Interviewer: The target is a helix-turn-helix transcriptional regulator from Eubacteriales.

Target sequence: MAMSYNDKIIKECIKQNIKKYRVTNELTQSQVCEAIGTSRTTYTKWECGDSMPNIVQLAKLGMIYGVKTDAFLDGMDQFSVAYGYNELYGEKYLSDLSDDERYIVMKYRMLNKSDKKKLKDFIESNISNRE

Starting binder: GITQKQANARIEQAGDLAREIIYALLDKRKAVTFNGSLSEEEKARQIKELVRQRKRALQIFDETKAALLAEAAQ

Predicted structure:
Amino acid sequence: MAMSYNDKIIKECIKQNIKKYRVTNELTQSQVCEAIGTSRTTYTKWECGDSMPNIVQLAKLGMIYGVKTDAFLDGMDQFSVAYGYNELYGEKYLSDLSDDERYIVMKYRMLNKSDKKKLKDFIESNISNRE
Amino acid sequence: GITQKQANARIEQAGDLAREIIYALLDKRKAVTFNGSLSEEEKARQIKELVRQRKRALQIFDETKAALLAEAAQ
């Protein structure tokens, strides 16, 4: 599908922040590419805004600069003003979850198959006992 | 015990979920921004909360990554 409003905002924000941290730390693009194990072509596309790193690649960049992964999304509000909108809605399923619910989902995926089953059984058992 | 390969695969899965959460929060921010029933002060308050939720989600990802790498090193 065509690039969405969210893609445009996230990509522009990441593009600006990864360049900012690299220049601030006085590193060349080649030095960063070598440190995180990506091709120069791939990294150049990130800084041009033609593509963007995934979350794990952002975490690798964060380790180089000593910053949290979220640092690359700082200032995202500025970019929503810079882009026109073609869509005024989108999928909202995960946005309706609380912090605790998201925490549970993210940690649940760490569990092995056996522990996932134990947790599911505990939940089902305790829902039945609320009466 | 997990292997390094198992840890990396699970870290990638956590990153994919974090990305989905970030996109969902941006959709909610779009809905808040264009909600004509909200004052600008209320929009700002709700957007600030969405930013907090994004930071929390990525904090959980960072902690999850660290835990998986530590387990694989044992």

Designer: All structures and binding changes here come from a model's predictions, not from measurement.

Interviewer: Will glutamine in place of the binder's Lys30 let it engage the target more strongly?

Designer: Yes, more strongly, the model predicts. On the first helix, lysine lies against the target's Tyr5 and Leu88 and hydrogen-bonds to the Glu87 backbone. Glutamine instead meets Tyr85 and bonds to the backbone of Ser80 and Gly84, which probably suits its neutral amide. This becomes the baseline.

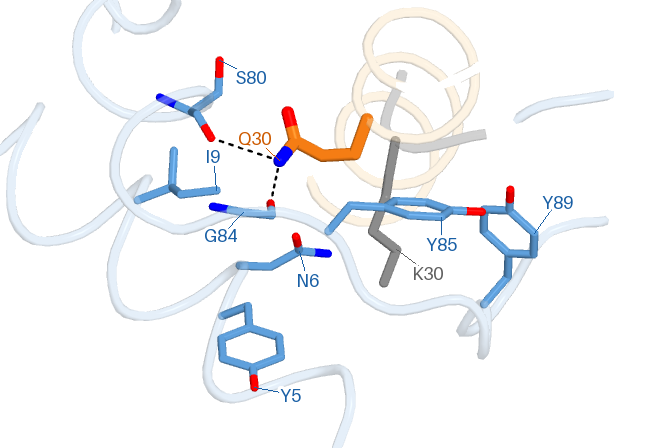
Glutamine in place of Lys30 near Tyr5, Ser80, Gly84 and Tyr85, with the old side chain gray, the new one orange and target residues blue. Throughout, dashed lines are the polar contacts of just the one model drawn; some don't hold up in repeat predictions, and the text doesn't count them.

Interviewer: Is binding impaired by glutamine in place of Arg29, aspartate in place of Glu40 and alanine in place of Lys48?

Designer: Not at all; predicted binding is enhanced. Position 29 stays against the target's Asp77, trading a salt bridge there for a hydrogen bond to Ser80. Positions 40 and 48, on the second helix, make no lasting contact before or after. The credit can't be divided from this step, and all three join the baseline.

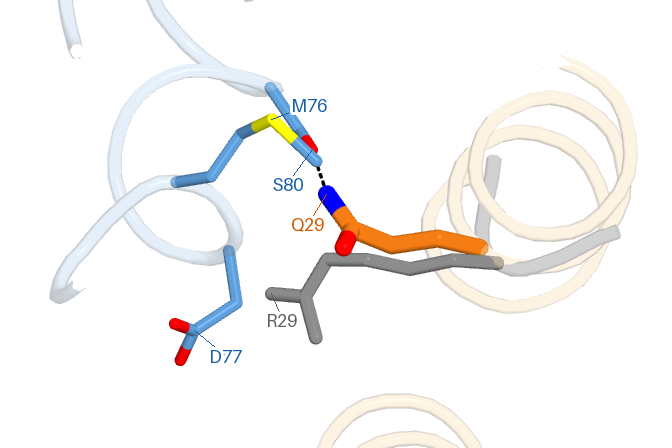
Glutamine in place of Arg29, beside the target's Asp77 and Ser80.

Interviewer: Would methionine in place of Gln13, leucine in place of Ala18 and leucine in place of Lys55 be a gain or a loss?

Designer: A large predicted loss, with no reliable placement of the binder. Gln13 and Ala18 only graze the target, but Lys55 forms salt bridges with its Asp70 and Asp74. Leucine can't pair with those acids, a plausible cause, though the changes come together.

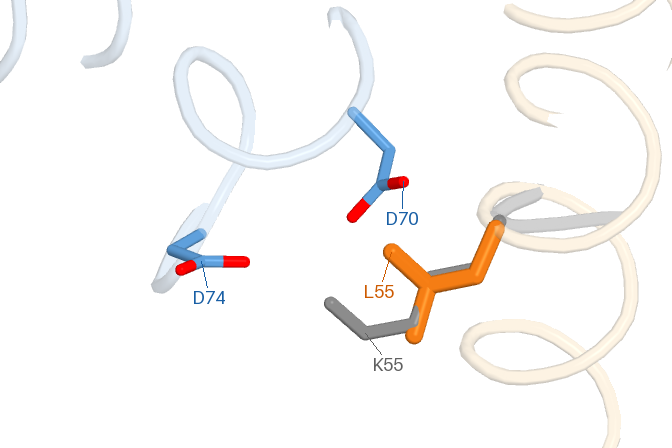
Leucine in place of Lys55, overlaid on the baseline pose by the target's Asp70 and Asp74.

Interviewer: Is valine in place of Ala57 an upgrade?

Designer: No, a steep predicted downgrade, and the binding arrangement becomes uncertain. This second-helix alanine just brushes the target's Met106, so contacts explain little. Branched valine may crowd the site or suit the helix less well.

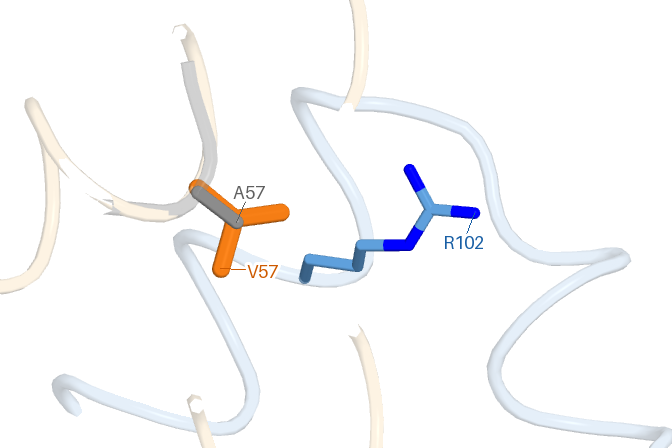
Valine in place of Ala57, overlaid on the baseline pose near the target's Arg102.

Interviewer: Will isoleucine in place of both Arg19 and Tyr23, with aspartate in place of Leu25, strengthen engagement?

Designer: No, predicted engagement is far weaker, without a dependable pose. Tyr23 rests on the target's Asn6, Asp7 and Ile10 and hydrogen-bonds to Asp7, which isoleucine's side chain can't do. Leu25's contact with Ser95 may suffer too, while Arg19 has little to lose. No single change can be blamed.

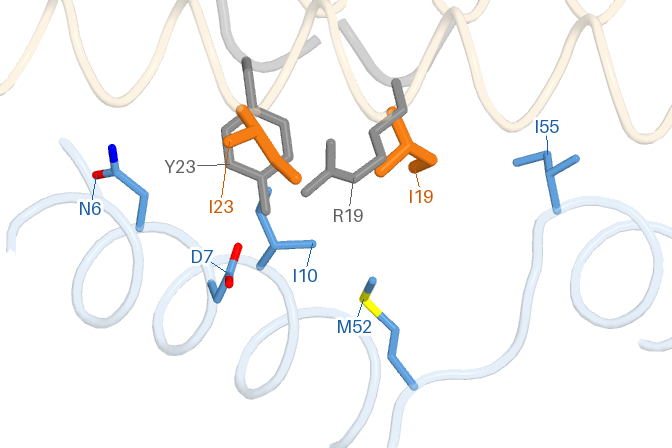
Isoleucine in place of Tyr23 and Arg19, with the target's Asn6, Asp7, Ile10 and Ile55.

Interviewer: Is binding impaired by tyrosine in place of Gln30?

Designer: Yes, badly impaired in the prediction, which settles on no clear pose. In the baseline, glutamine touches the target's Ile9 and Tyr85 and hydrogen-bonds to Ser80. Tyrosine may be unable to reproduce that fit.

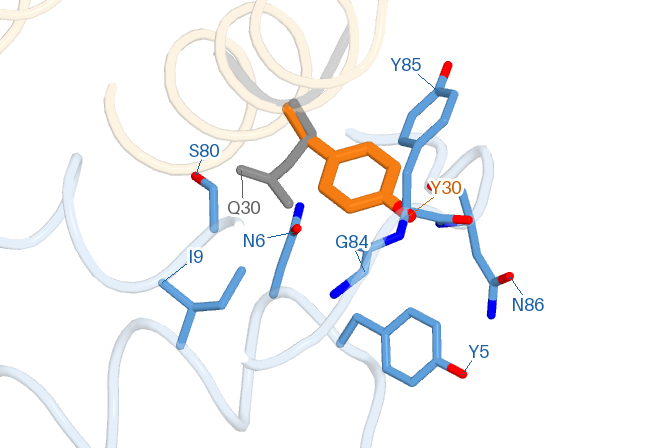
Tyrosine in place of Gln30, overlaid on the baseline pose near the target's Ile9, Ser80 and Tyr85.

Interviewer: Gain or loss for alanine in place of Leu17, glutamine in place of Tyr23 and isoleucine in place of Thr64?

Designer: A heavy predicted loss, leaving the placement unresolved. Leu17 nestles among the target's Leu94, Val105, Met106 and Arg109, where alanine offers much less surface. Tyr23's ring also goes, as does the Thr64 hydroxyl that bonds to the target's Lys107. Any of these could matter.

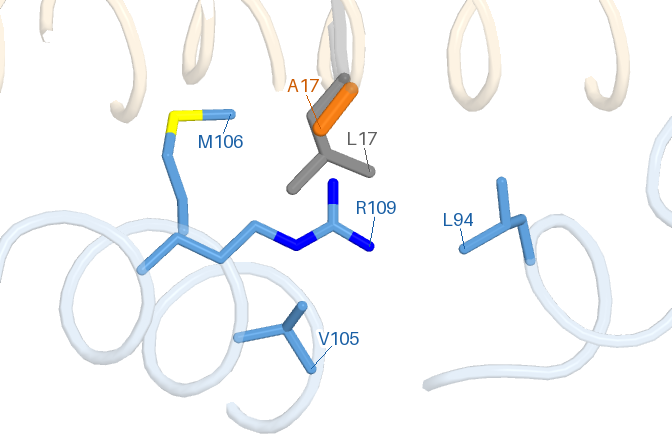
Alanine in place of Leu17, overlaid on the baseline pose by the target's Leu94, Val105, Met106 and Arg109.

Interviewer: Is alanine in place of Leu58 an upgrade?

Designer: No, a major predicted downgrade, with no trustworthy pose. From the second helix, Leu58 fits against the target's Ile55, Thr69, Asp70 and Leu73. Trimming it alone is enough, suggesting that this partly hydrophobic patch needs filling.

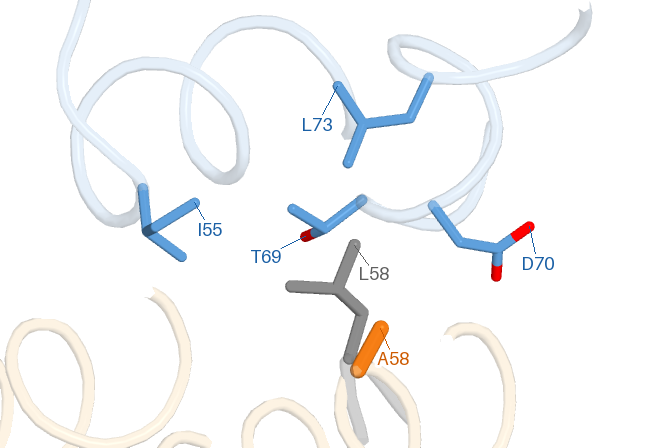
Alanine in place of Leu58, overlaid on the baseline pose by the target's Ile55, Thr69, Asp70 and Leu73.

Interviewer: Will arginine back in place of Gln29 give stronger engagement?

Designer: No, weaker, by the model's estimate. Arginine bonds to the target's Asp77 backbone, but the bond to Ser80 goes, and the binder's Phe34 loses touch with Gly84. This reversal isolates position 29 and suggests glutamine contributed to the earlier gain. It stays.

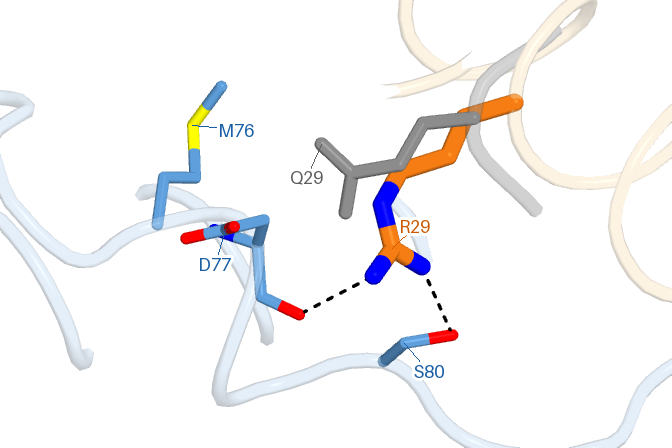
Arginine in place of Gln29, beside the target's Asp77 and Ser80.

Interviewer: Is binding impaired by alanine in place of both Leu26 and Asp27, plus methionine in place of Leu68?

Designer: Yes, severely, the model predicts, and it can't place the binder reliably. Leu26 sits against the target's Asn6, Ile9, Ile10 and Met76, Asp27 hydrogen-bonds to Asn6, and Leu68 touches Met110. The alanines probably strip away both packing and a polar anchor, though neither is tested alone.

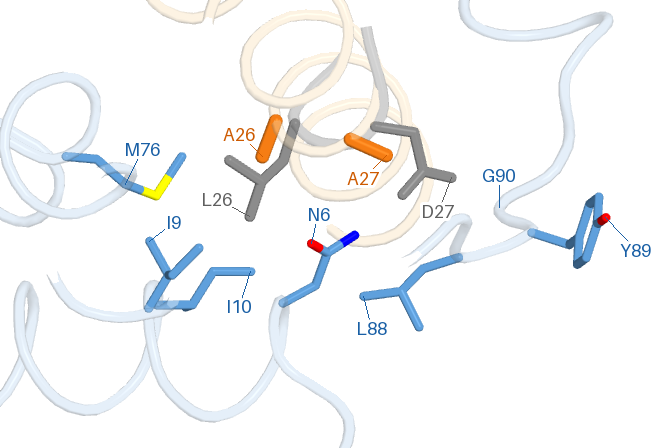
Alanine in place of Leu26 and Asp27, overlaid on the baseline pose near the target's Asn6, Ile9, Ile10 and Met76.

Interviewer: Would lysine in place of Thr33, with serine in place of both Ala57 and Asp62, be a gain or a loss?

Designer: A large computed loss, with the pose in doubt. Thr33 has no persistent contact and Ala57 very little, but Asp62 hydrogen-bonds to the side chain and backbone of the target's Thr69. Serine may be too short for that, although position 57 is already known to be sensitive.

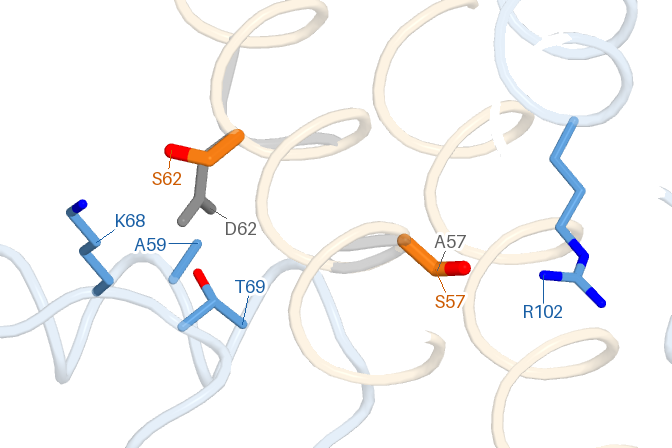
Serine in place of Asp62 and Ala57, overlaid on the baseline pose near the target's Thr69 and Arg102.

Interviewer: Is phenylalanine in place of Gln30 an upgrade?

Designer: No, more of a predicted sidegrade. The pose shifts, and the ring meets the target's Tyr5 instead of Ile9, Ser80 and Tyr85, while the binder's Arg19 gains a salt bridge to Asp7. So a ring can be tolerated here, and the contacts don't explain why tyrosine fares so much worse. Glutamine remains.

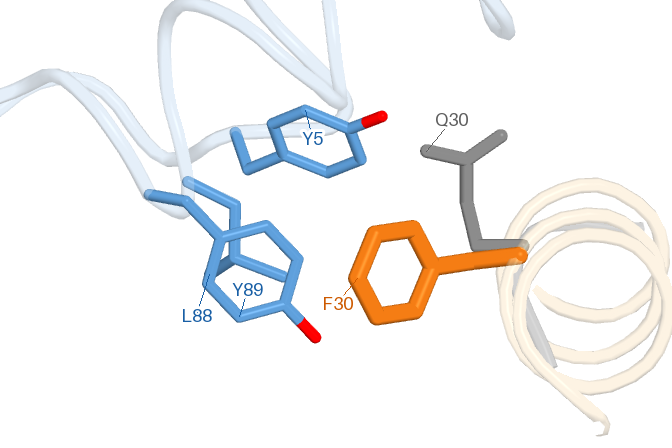
Phenylalanine in place of Gln30 near the target's Tyr5, Leu88 and Tyr89, with the old binder overlaid on the new pose.

Interviewer: Will phenylalanine in place of Leu17 make the binder engage more strongly?

Designer: No, about as strongly, in the model. The ring keeps leucine's partners and adds the target's Arg102, while the binder's Gln13 and Glu20 pick up Arg109. The site seems to accept either hydrophobic side chain, but the extra contacts bring no advantage, so leucine stays.

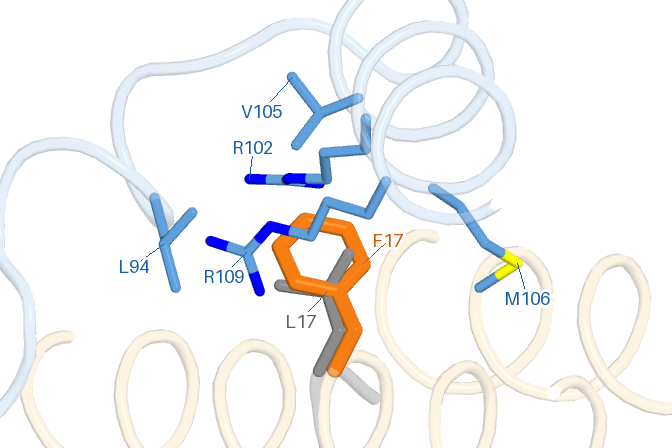
Phenylalanine in place of Leu17, among the target's Leu94, Arg102, Val105, Met106 and Arg109.

Interviewer: Is binding impaired by valine in place of Phe34?

Designer: Yes, predicted binding is impaired. Late in the first helix, phenylalanine covers the target's Gly84 and Tyr85. Valine keeps Tyr85 and swaps Gly84 for Ala82, but probably offers a poorer surface than the broad ring.

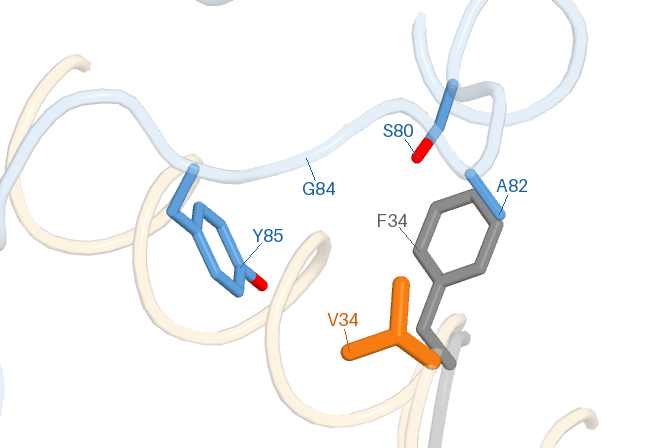
Valine in place of Phe34, near the target's Ala82, Gly84 and Tyr85.

Interviewer: Gain or loss for tryptophan in place of Leu26, glycine in place of Ala57 and glutamate in place of Asp62?

Designer: A big predicted loss, with no convincing arrangement. Tryptophan may overfill leucine's spot by the target's Ile10 and Met76, glycine may loosen the helix, and the longer glutamate may miss Thr69. Their effects can't be separated.

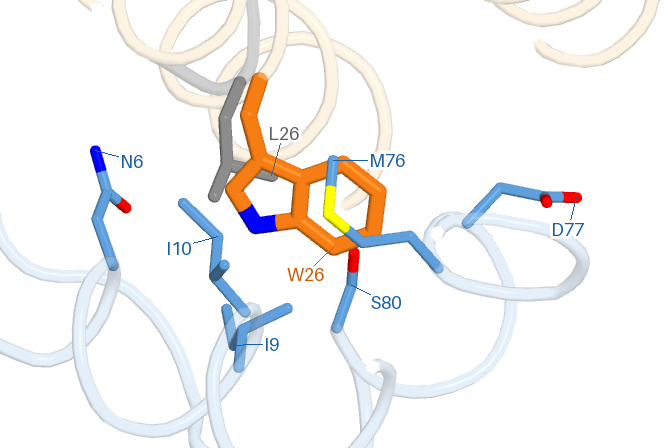
Tryptophan in place of Leu26, overlaid on the baseline pose near the target's Ile9, Ile10 and Met76.

Interviewer: Is methionine in place of Arg54 an upgrade?

Designer: Yes, a large predicted upgrade, and the new baseline. From the second helix, arginine lies against the target's Leu73 and Met76 without a salt bridge. Methionine keeps only Met76, but an uncharged chain probably suits this oily surface better.

The pose also shifts. The binder's Gln30 and Phe34 reach the target's Tyr5, and Thr33 reaches Gly84, while Ile11, Ile22 and Tyr23 come away from Val56, Leu73 and Asn6, respectively. That reseating may contribute.

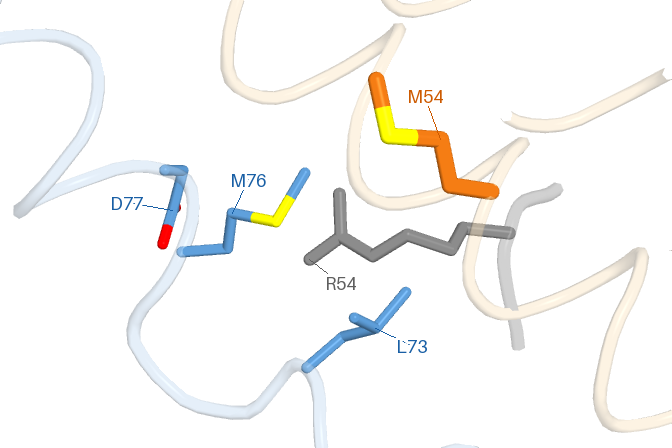
Methionine in place of Arg54, beside the target's Leu73, Met76 and Asp77.

Interviewer: Will serine in place of Ile11 strengthen engagement?

Designer: No, it's predicted to be about as strong. Early in the first helix, either residue only skims the target's Val56, so there seems little to lose. Isoleucine stays.

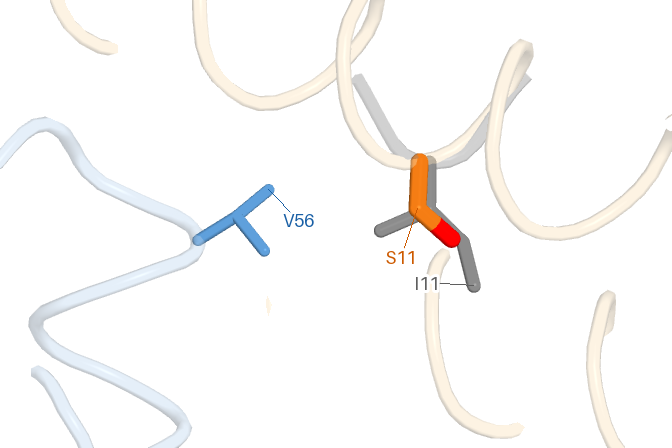
Serine in place of Ile11, near the target's Val56.

Interviewer: Is binding impaired by lysine in place of Val51?

Designer: Yes, greatly impaired in the model, with no assured pose. This second-helix valine tucks against the target's Met76 and Asp77. Despite the nearby acid, a long, charged chain probably fits poorly there.

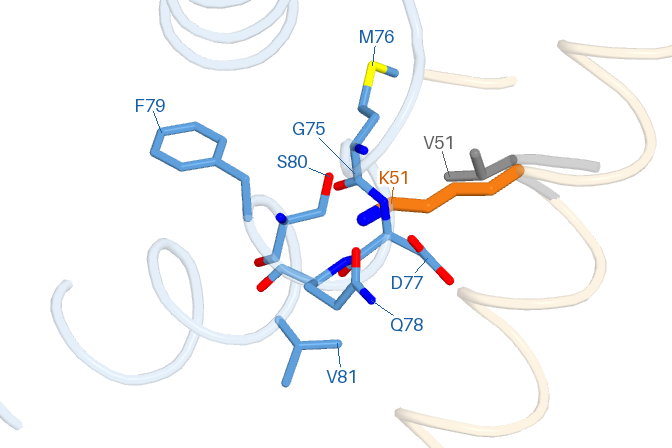
Lysine in place of Val51, overlaid on the baseline pose near the target's Met76 and Asp77.

Interviewer: Would valine in place of Ala48 be a gain or a loss?

Designer: Neither one, as predicted. Valine makes fuller contact with the target's Asp77 than alanine's glancing touch, but a hydrophobic group probably gains little against an acid. Alanine stays.

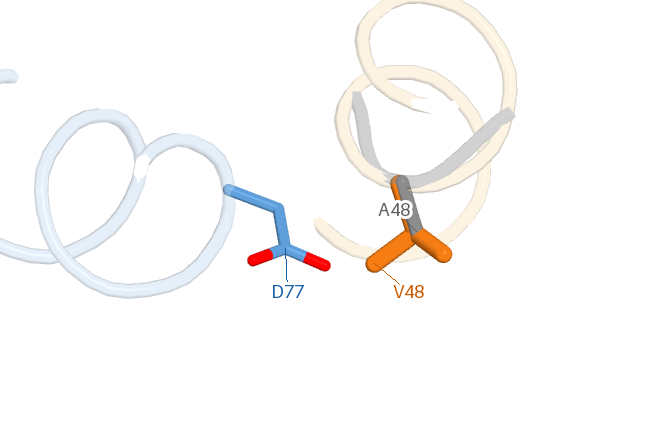
Valine in place of Ala48, beside the target's Asp77.

Interviewer: Which design comes out best?

Designer: The one with Gln29, Gln30, Asp40, Ala48 and Met54. It is predicted to bind far better than the start, with a confidently modelled interface.

Final binder: GITQKQANARIEQAGDLAREIIYALLDKQQAVTFNGSLSDEEKARQIAELVRQMKRALQIFDETKAALLAEAAQ

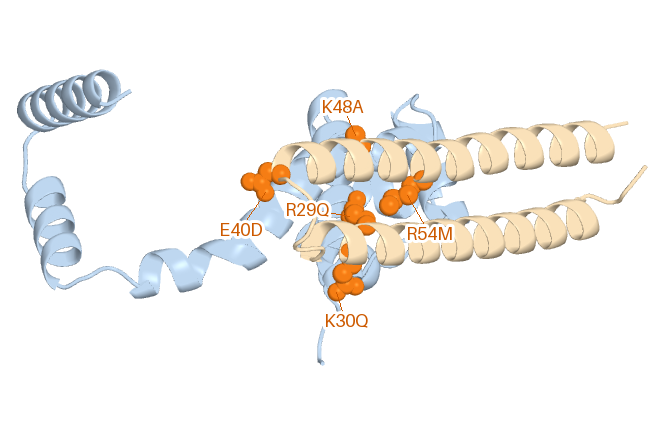
The final complex, with the target pale blue, the binder pale orange and side chains that differ from the start as orange spheres.

Interviewer: What does this target want from a binder?

Designer: The predictions favor hydrophobic side chains around the target's Met76, from binder positions 26, 51 and 54, and Leu58 against its Ile55 and Leu73. They favor a ring at 34, near the target's Tyr5, and glutamine at 29 for Ser80. At 30, glutamine and phenylalanine do about equally well.

Polar contacts pair the binder's Tyr23 with Asp7, Asp27 with Asn6, Lys55 with Asp70 and Asp74, and Asp62 with Thr69. These look worth keeping, though they are only changed in groups.

The predictions disfavor lysine or tyrosine at 30, arginine at 29 or 54, lysine at 51, valine at 57, and shrinking 34 or 58. Positions 11, 17 and 48 allow some latitude.